Design review of an antibody Fv against a Gluconobacter cerinus MerR family transcriptional regulator

The target, possibly one domain of this regulator: MTAKTLTIGELAKASATTPRTLRHFEALGLIKPSRSENGRRVYTLQTISTLARMFLLKRMGFSLAEIRPWN

The starting Fv, numbered sequentially along each chain: VH: QVQLLESGGKLVKPGGSLRLSCAASGFSSKFDLHIWIRQAPGKGLEWISYITEAKGIKIYADSLMGRFTISRDNAKNSLYLQMNSLRTEDTAVYYCARNDLWSPRLSDDDPWSVHWGQGTLVTVSS VL: DIVMTQSPLSLPVTPGEPASISCRSSQSLLTYTGINYFEWYLQKPGQSPQLLIYLAFLRASGVPDRFSGSGSGTDFTLKISRVEAEDAGVYYCMQIAHDPYTFGGGTKVEIK

Modelled complex:
Amino acid sequence: MTAKTLTIGELAKASATTPRTLRHFEALGLIKPSRSENGRRVYTLQTISTLARMFLLKRMGFSLAEIRPWN
Amino acid sequence: QVQLLESGGKLVKPGGSLRLSCAASGFSSKFDLHIWIRQAPGKGLEWISYITEAKGIKIYADSLMGRFTISRDNAKNSLYLQMNSLRTEDTAVYYCARNDLWSPRLSDDDPWSVHWGQGTLVTVSS
Amino acid sequence: DIVMTQSPLSLPVTPGEPASISCRSSQSLLTYTGINYFEWYLQKPGQSPQLLIYLAFLRASGVPDRFSGSGSGTDFTLKISRVEAEDAGVYYCMQIAHDPYTFGGGTKVEIK
């Protein structure tokens, strides 16, 4: 029942996007993958929700600076 | 827990005007989306309008033909719908809703949530 | 505006049986982002609507796993694996991919 990890290919399929698009979002700081024990990038379904919210906020006029994580 | 409460629904004559209010308990965020939706008796849901908390961007359903205006008083945590030139077709229960889009300290819990009020009845009749 | 067309309009179901509801949009809900901005709502008798599924397939908090969403682009499906009495009500699809947002016409699920 816990959060299931996904490879970038699995995340792309589940979110109807591409691994290239996801890597671009990562480079922009919009998502942050975890690492598996083998050092591979892994994601969760929550990553999809985070992306969706960020894109809605951008559509509503927020800049990346306004929506990026802060402490 | 967020609670939303609409008020101001009443009987008005065609051509009249009415202002609905939606009071919210709890905190709001600059990222919140505030929404009006209506439902005519025995009919389906119809989206009316939204306003963004921080940016004040307003979007309306085309069917309203400029007769309704959404606004918000962030200090009072209150959402409003000004309805003018009312028609019998505007008879409906009016709901306010709020979409909590973003938290800067996201947890593993899903923050994607939509909160609804209980609705207020507007009747437009001769 | 995007038209959301649901089928069937009415769905009588025997308790314990599966149910399936379809929604078709007049335009693709995949924006250039690759994300399907599509939701399912349930309005139980006498209540305000509640979110069931967002982003086409993710369950909202507290929604039982007998509810599942699928589909992409223009065709979306909500499935209930085993209908319970409390599942009765009107189900609405909604798109938030394009302004203005639009609902489907609703599907009334009745327990026989």
């Amino acid at each position: 029942m816990t959060a299931k990890t996904l490879t970038i290919g699995e995340l792309a399929k589940a979110s109807a996007t591409t691994p290239r698009t996801l890597r671009h979002f990562e480079a922009l700081g919009l998502i942050k993958p975890s690492r598996s024990e083998n050092g591979r990038r892994v994601y969760t379904l929550q990553t999809i929700s985070t992306l969706a919210r960020m894109f809605l906020l951008k559509r509503m006029g927020f800049s990346l600076a306004e929506i990026r994580p802060w402490n | 827990q967020v609670q939303l409460l609409e008020s101001g629904g009443k009987l008005v004559k065609p051509g009249g005007s009415l202002r609905l209010s939606c009071a919210a308990s709890g905190f709001s965020s600059k990222f919140d989306l505030h929404i009006w939706i209506r439902q005519a008796p025995g009919k389906g849901l119809e989206w009316i309008s939204y306003i963004t908390e921080a940016k004040g961007i307003k979007i309306y359903a085309d069917s309203l033909m400029g007769r309704f205006t959404i606004s918000r008083d962030n200090a009072k945590n209150s959402l409003y719908l000004q309805m003018n030139s009312l028609r019998t077709e505007d008879t409906a229960v009016y709901y306010c809703a709020r979409n909590d889009l973003w938290s800067p300290r996201l947890s593993d819990d899903d923050p994607w949530s939509v909160h609804w009020g209980q609705g207020t009845l507007v009747t437009v009749s001769s | 505006d995007i038209v959301m067309t649901q089928s069937p309009l009415s769905l009588p179901v025997t308790p314990g049986e599966p149910a399936s509801i379809s929604c078709r949009s007049s335009q693709s809900l995949l924006t250039y982002t690759g994300i399907n901005y599509f939701e399912w709502y349930l309005q139980k008798p006498g209540q305000s609507p509640q979110l069931l599924i967002y982003l086409a397939f993710l369950r909202a908090s507290g929604v039982p796993d007998r509810f599942s969403g699928s589909g992409s682009g223009t065709d979306f499906t909500l499935k209930i694996s085993r209908v319970e009495a409390e599942d009765a009500g009107v189900y609405y699809c909604m798109q938030i991919a394009h302004d203005p947002y639009t609902f489907g016409g609703g599907t009334k699920v009745e327990i026989k």

All structures and binding effects here are computed, not measured.

The first mutant combines VH Asp108Glu/Pro111Asp in CDR-H3 with VL Thr33Pro/Gly34Ser in CDR-L1. VL Thr33 rests against target Phe55, while the other three only graze the target. The mutations likely leave complex formation unaffected, and the starting design remains the parent. Both new VL residues reach target Ser15, without evident net benefit.

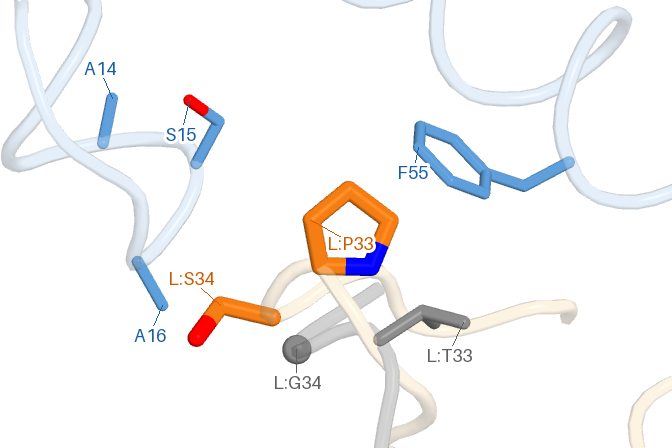
VL Thr33Pro/Gly34Ser near target Ser15, Ala16 and Phe55, with the old binder overlaid on the new pose, old side chains gray, new ones orange and target residues blue. In every panel, a dashed line is a polar contact in that particular model; the description keeps to bonds found in a majority of the models.

VL Leu55Tyr/Asp99Ile changes a CDR-L2 leucine touching target Ser49 and Ala52, and a CDR-L3 aspartate salt-bridged to target Arg59. The parent is predicted to remain the better binder. VL Tyr55 loses the alanine contact and VL Ile99 has no stable partner. Either could contribute, with tyrosine perhaps too bulky for the leucine's place.

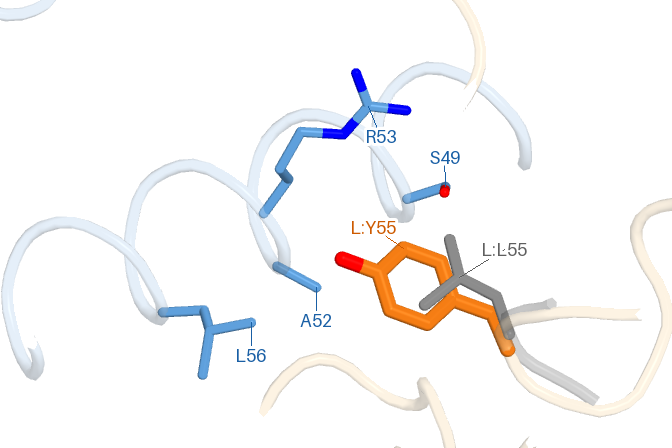
VL Leu55Tyr near target Ser49 and Ala52, overlaid on the new pose.

VH Trp102Thr removes a CDR-H3 ring that contacts target Thr50, Arg53, Met54, Leu57 and Ile67 and hydrogen-bonds to the last one's backbone. In the model, this mutant binds about as well as before, and it is not adopted. Threonine merely brushes target Arg53, so the contacts do not explain the tolerance.

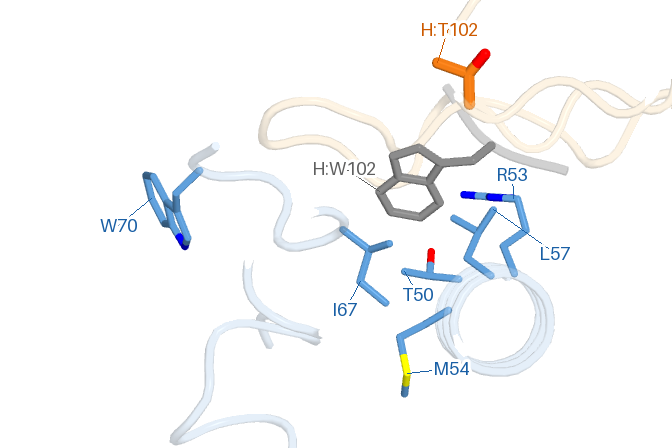
VH Trp102Thr among target Arg53, Met54, Leu57 and Ile67.

Next, VH Pro104Ile/Asp110Glu accompanies VL Phe57Tyr/Asp99Tyr. The two CDR-H3 residues hardly reach the target, VL Phe57 in CDR-L2 touches target Ala14 and Leu45, and VL Asp99 pairs with target Arg59. Binding is presumably maintained, and the parent stays. VH Glu110 makes a backbone hydrogen bond with target Arg53, and VL Tyr99 lies against target Arg59, suggesting the salt bridge is replaceable.

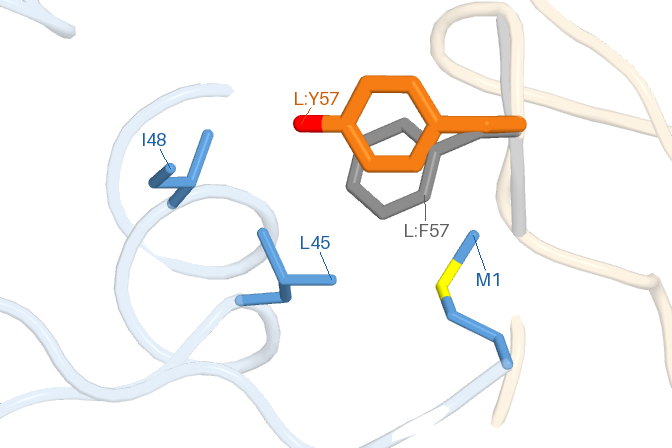
VL Phe57Tyr near target Leu45 and Ile48, overlaid on the new pose.

VH Phe31Asp with VL Tyr37Phe alters both CDR1 loops. The original phenylalanine covers target Leu57, Phe62 and Ile67, while the tyrosine touches target Ala52 and Leu56 and hydrogen-bonds to the alanine's backbone. The pair likely disfavors complex formation. VH Asp31 retains only target Phe62, and VL Phe37 keeps its packing but cannot make the bond. Either loss could be responsible.

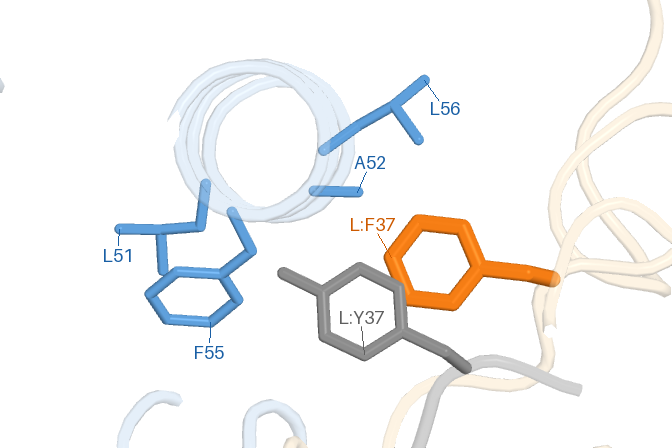
VL Tyr37Phe beside target Ala52 and Leu56.

VH Asp100Pro/Pro104Tyr with VL Thr33Asn/Ile35Phe changes two largely unengaged CDR-H3 residues and two CDR-L1 residues on target Phe55. VL Ile35 also touches target Leu51 and Ala52. This mutant is predicted to outperform the parent and replaces it. VH Tyr104 hydrogen-bonds to the target's Glu66 backbone and lies against its Arg68 and Pro69, while VL Phe35 adds target Ser15 and Ile48. The wider coverage plausibly helps, though no mutation is isolated.

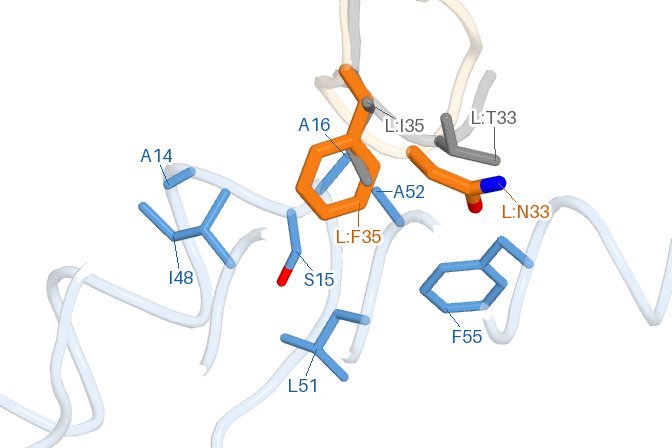
VL Thr33Asn/Ile35Phe near target Ser15, Ile48 and Phe55, overlaid on the new pose.

VH Asp109Tyr/Pro111Gly replaces a CDR-H3 aspartate with no lasting contact and a proline grazing target Arg53. The modelled Fv ends up binding about as well, so the parent stays. VH Tyr109 meets target Thr50 and VH Gly111 gains a backbone hydrogen bond with target Arg53, but VH Asp110 loses one, perhaps offsetting the gains.

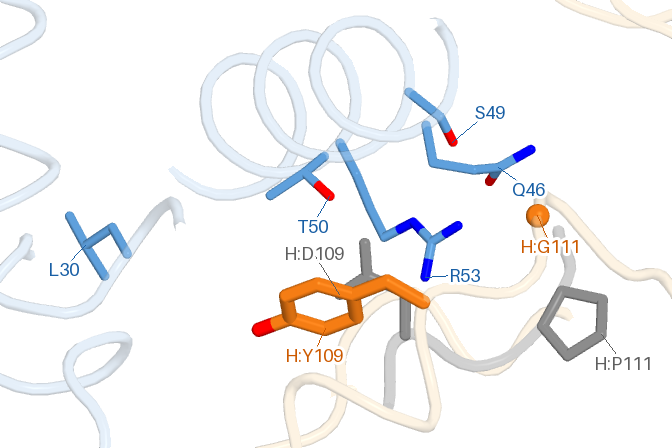
VH Asp109Tyr/Pro111Gly beside target Thr50 and Arg53.

VH Ala54Ile with VL Ala97Val enlarges a CDR-H2 residue touching target Phe62 and a CDR-L3 residue whose backbone bonds to target Arg59. Predicted binding is maintained, and neither is kept. Both contacts persist, suggesting room for modestly larger side chains but little reward.

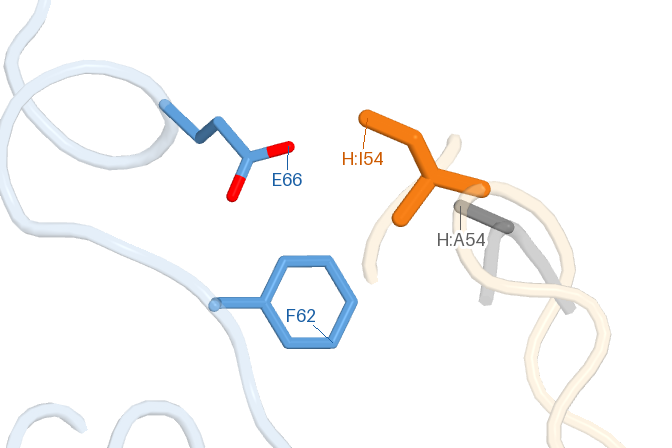
VH Ala54Ile beside target Phe62 and Glu66.

VL Thr31Arg/Tyr32Lys puts two positive charges in CDR-L1, where threonine has no stable contact and tyrosine skims target Ala16. The pair likely favors complex formation and is carried forward. VL Arg31 sits near the like-charged target Arg59 and VL Lys32 remains peripheral, so local contacts do not explain the gain. It may be indirect, as VH Ile57 now meets target Met60 and VH Tyr104 meets target Ile67.

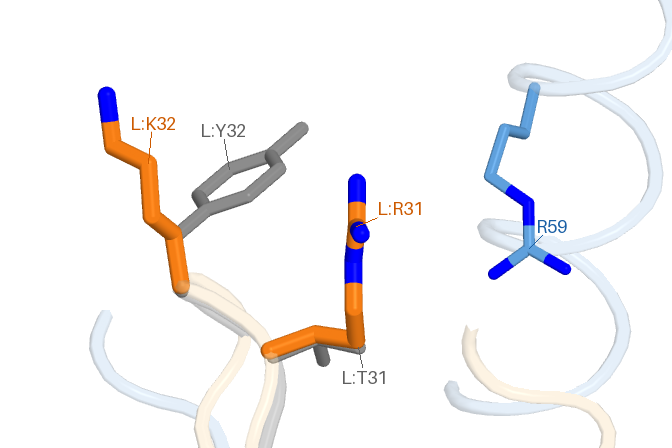
VL Thr31Arg/Tyr32Lys with target Arg59.

VH Phe31Val comes with VL Tyr54Phe/Leu55Asn/Ala97Leu. The old residues contact, respectively, the target's Leu57, Phe62 and Ile67 patch, its Ser49 (from the framework), its Ala52 and its Arg59. The parent is expected to be the far better binder. No reliable complex emerges for the mutant, so lost hydrophobic packing is only a guess at the cause.

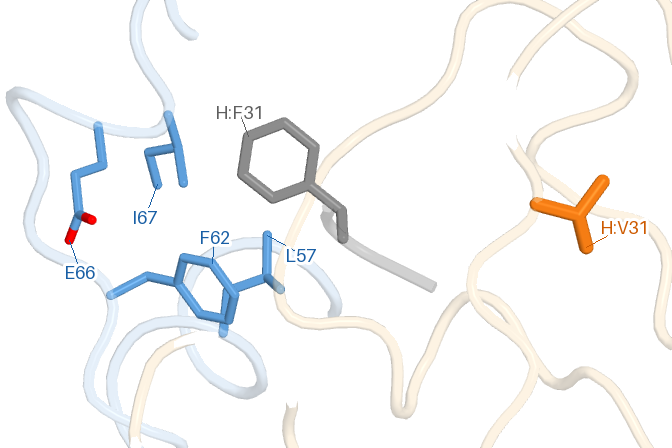
VH Phe31Val laid onto the parent's pose, near target Leu57, Phe62 and Ile67.

VH Phe31His with VL Ala97Phe revisits the ring on that patch and the backbone bond to target Arg59. The Fv ends up with far worse predicted binding. VH His31 bonds to the target's Glu66 backbone but loses its Ile67, VH Tyr104 loses its hold on both, and VL Phe97 disengages. Added polarity in VH or bulk in VL could be responsible.

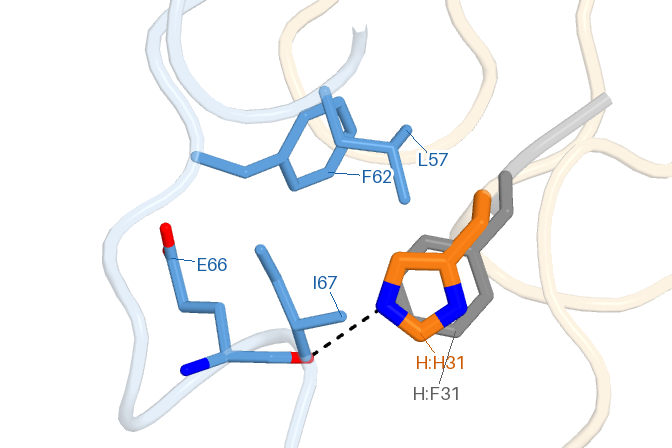
VH Phe31His among target Leu57, Phe62, Glu66 and Ile67.

VL Phe35Met replaces the CDR-L1 ring touching target Ser15, Ile48, Leu51, Ala52 and Phe55. With it applied, binding is presumably enhanced, and the mutant becomes the parent. Methionine keeps all those contacts except the last, so its flexible chain may simply fit this mostly nonpolar site better.

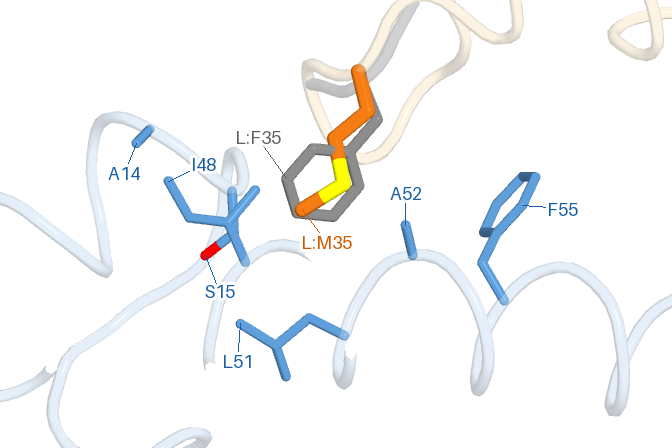
VL Phe35Met among target Ser15, Ile48, Leu51 and Ala52.

VH Phe31Met with VL Leu58Gln changes the patch-covering ring and a CDR-L2 leucine on target Leu45. The pair likely disfavors complex formation. Methionine still covers the patch, but VH Tyr104 loses target Glu66, Ile67 and Arg68, and VL Gln58 makes only glancing contacts. Loosening at either site may account for the result.

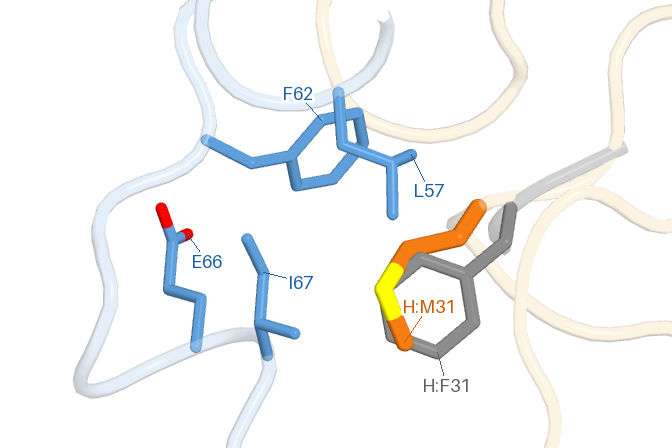
VH Phe31Met against target Leu57, Phe62 and Ile67.

VL Leu55Thr shortens the CDR-L2 side chain resting on target Ala52. The parent should remain the better binder, by prediction. Threonine scarcely reaches the alanine, and its neighbours' new contacts with target Ser49 apparently cannot replace that nonpolar fit.

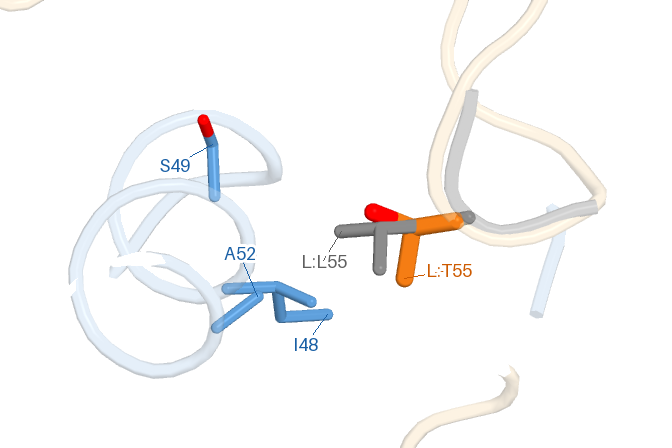
VL Leu55Thr beside target Ser49 and Ala52.

VH Asp108Ser removes a CDR-H3 charge that brushes target Gln46. The modelled Fv binds about as well as before, and the parent stays. Serine only grazes target Lys32, consistent with a peripheral position.

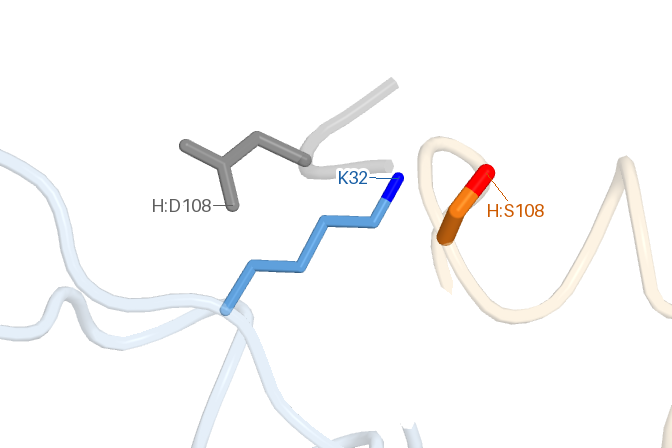
VH Asp108Ser near target Lys32, overlaid on the new pose.

VH Tyr104Arg/Leu106Phe/Asp110Asn comes with VL Tyr37Arg. The VH tyrosine spans target Glu66 to Pro69, the VL tyrosine engages target Ala52, Phe55 and Leu56, and the other two touch lightly. Predicted binding is greatly reduced. VH Arg104 shifts to target Trp70, and VL Arg37 keeps only target Ala52, hydrogen bond included. Lost aromatic packing at either site is a plausible cause.

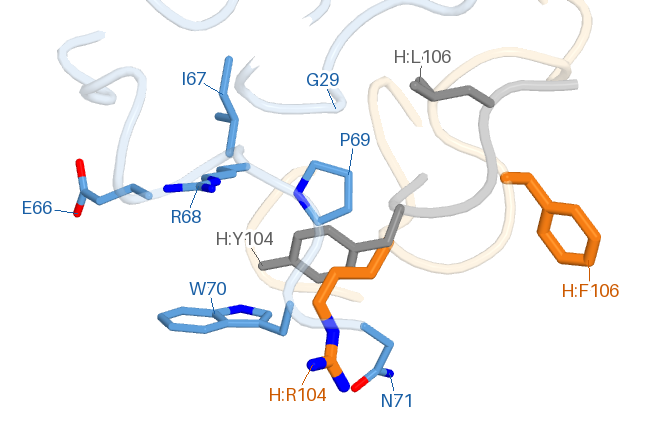
VH Tyr104Arg/Leu106Phe near target Glu66, Pro69 and Trp70.

VH Phe31His returns with the reversions VL Arg31Thr/Asn33Thr/Met35Ile. In the parent, VH Phe31 covers its patch, VL Arg31 and Asn33 touch target Phe55, and VL Met35 fills the site around target Leu51. The combination likely disfavors complex formation. VL Ile35 misses target Ser15, Ile48 and Leu51, while VH His31 and Tyr104 again lose target Ile67, so both chains may contribute.

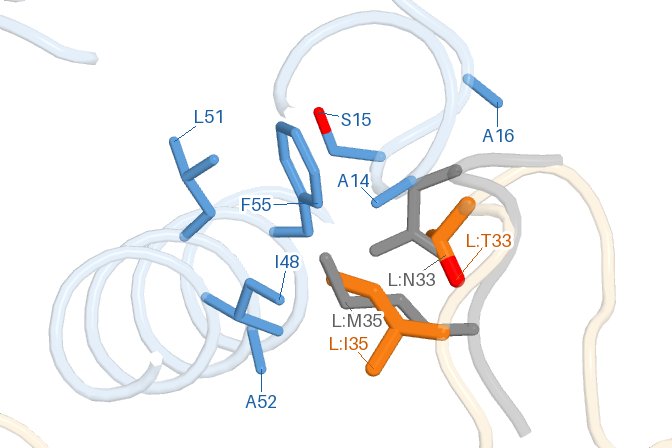
VL Asn33Thr/Met35Ile near target Ser15, Leu51 and Phe55.

VH Asp108Thr with VL Tyr37Ala changes the aspartate skimming target Gln46 and the tyrosine on target Ala52, Phe55 and Leu56. The parent is predicted to bind far better. Neither new residue holds a contact. Since VH position 108 tolerates other mutations, the missing tyrosine is the likelier cause.

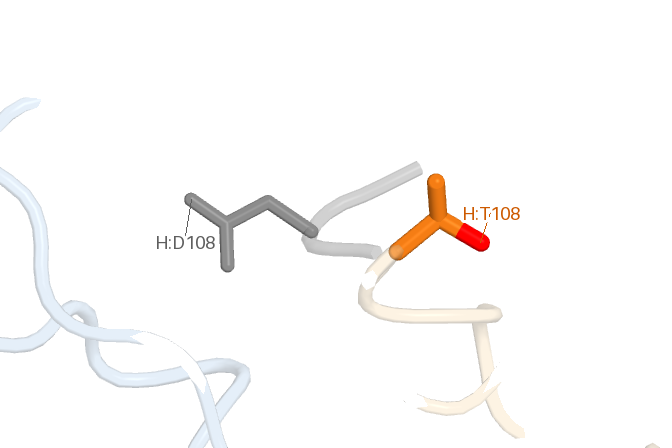
VH Asp108Thr overlaid on the new pose, with no target residue close enough to draw.

The best design carries VH Asp100Pro/Pro104Tyr and VL Thr31Arg/Tyr32Lys/Thr33Asn/Ile35Met. Its interface is confidently modelled, and it is predicted to bind far better than the start.

Its sequence: VH: QVQLLESGGKLVKPGGSLRLSCAASGFSSKFDLHIWIRQAPGKGLEWISYITEAKGIKIYADSLMGRFTISRDNAKNSLYLQMNSLRTEDTAVYYCARNPLWSYRLSDDDPWSVHWGQGTLVTVSS VL: DIVMTQSPLSLPVTPGEPASISCRSSQSLLRKNGMNYFEWYLQKPGQSPQLLIYLAFLRASGVPDRFSGSGSGTDFTLKISRVEAEDAGVYYCMQIAHDPYTFGGGTKVEIK

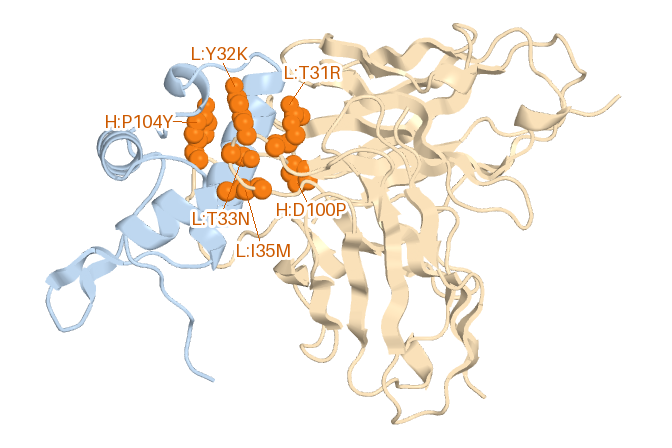
The final complex, with the target pale blue, the binder pale orange and side chains that differ from the start as orange spheres.

The predictions favor a binder that covers this target's nonpolar surfaces and hydrogen-bonds to nearby backbone. The clearest evidence, from single mutations, supports methionine over phenylalanine at VL 35, near target Ile48 and Leu51, and leucine over threonine at VL 55, on target Ala52. Combined mutations point to three aromatics: VH Phe31 on target Leu57, Phe62 and Ile67, VH Tyr104 along target Glu66 to Pro69, and VL Tyr37 on target Ala52, Phe55 and Leu56. VL Arg31 and Lys32 are favored as a pair, and both finally rest on target Phe55.

Contact alone is a poor guide, since VH Trp102 and the VL Asp99 salt bridge appear replaceable in the starting design. The predictions argue against replacing the three aromatics or VL Leu55 and, less certainly, against side chains larger than valine at VL 97.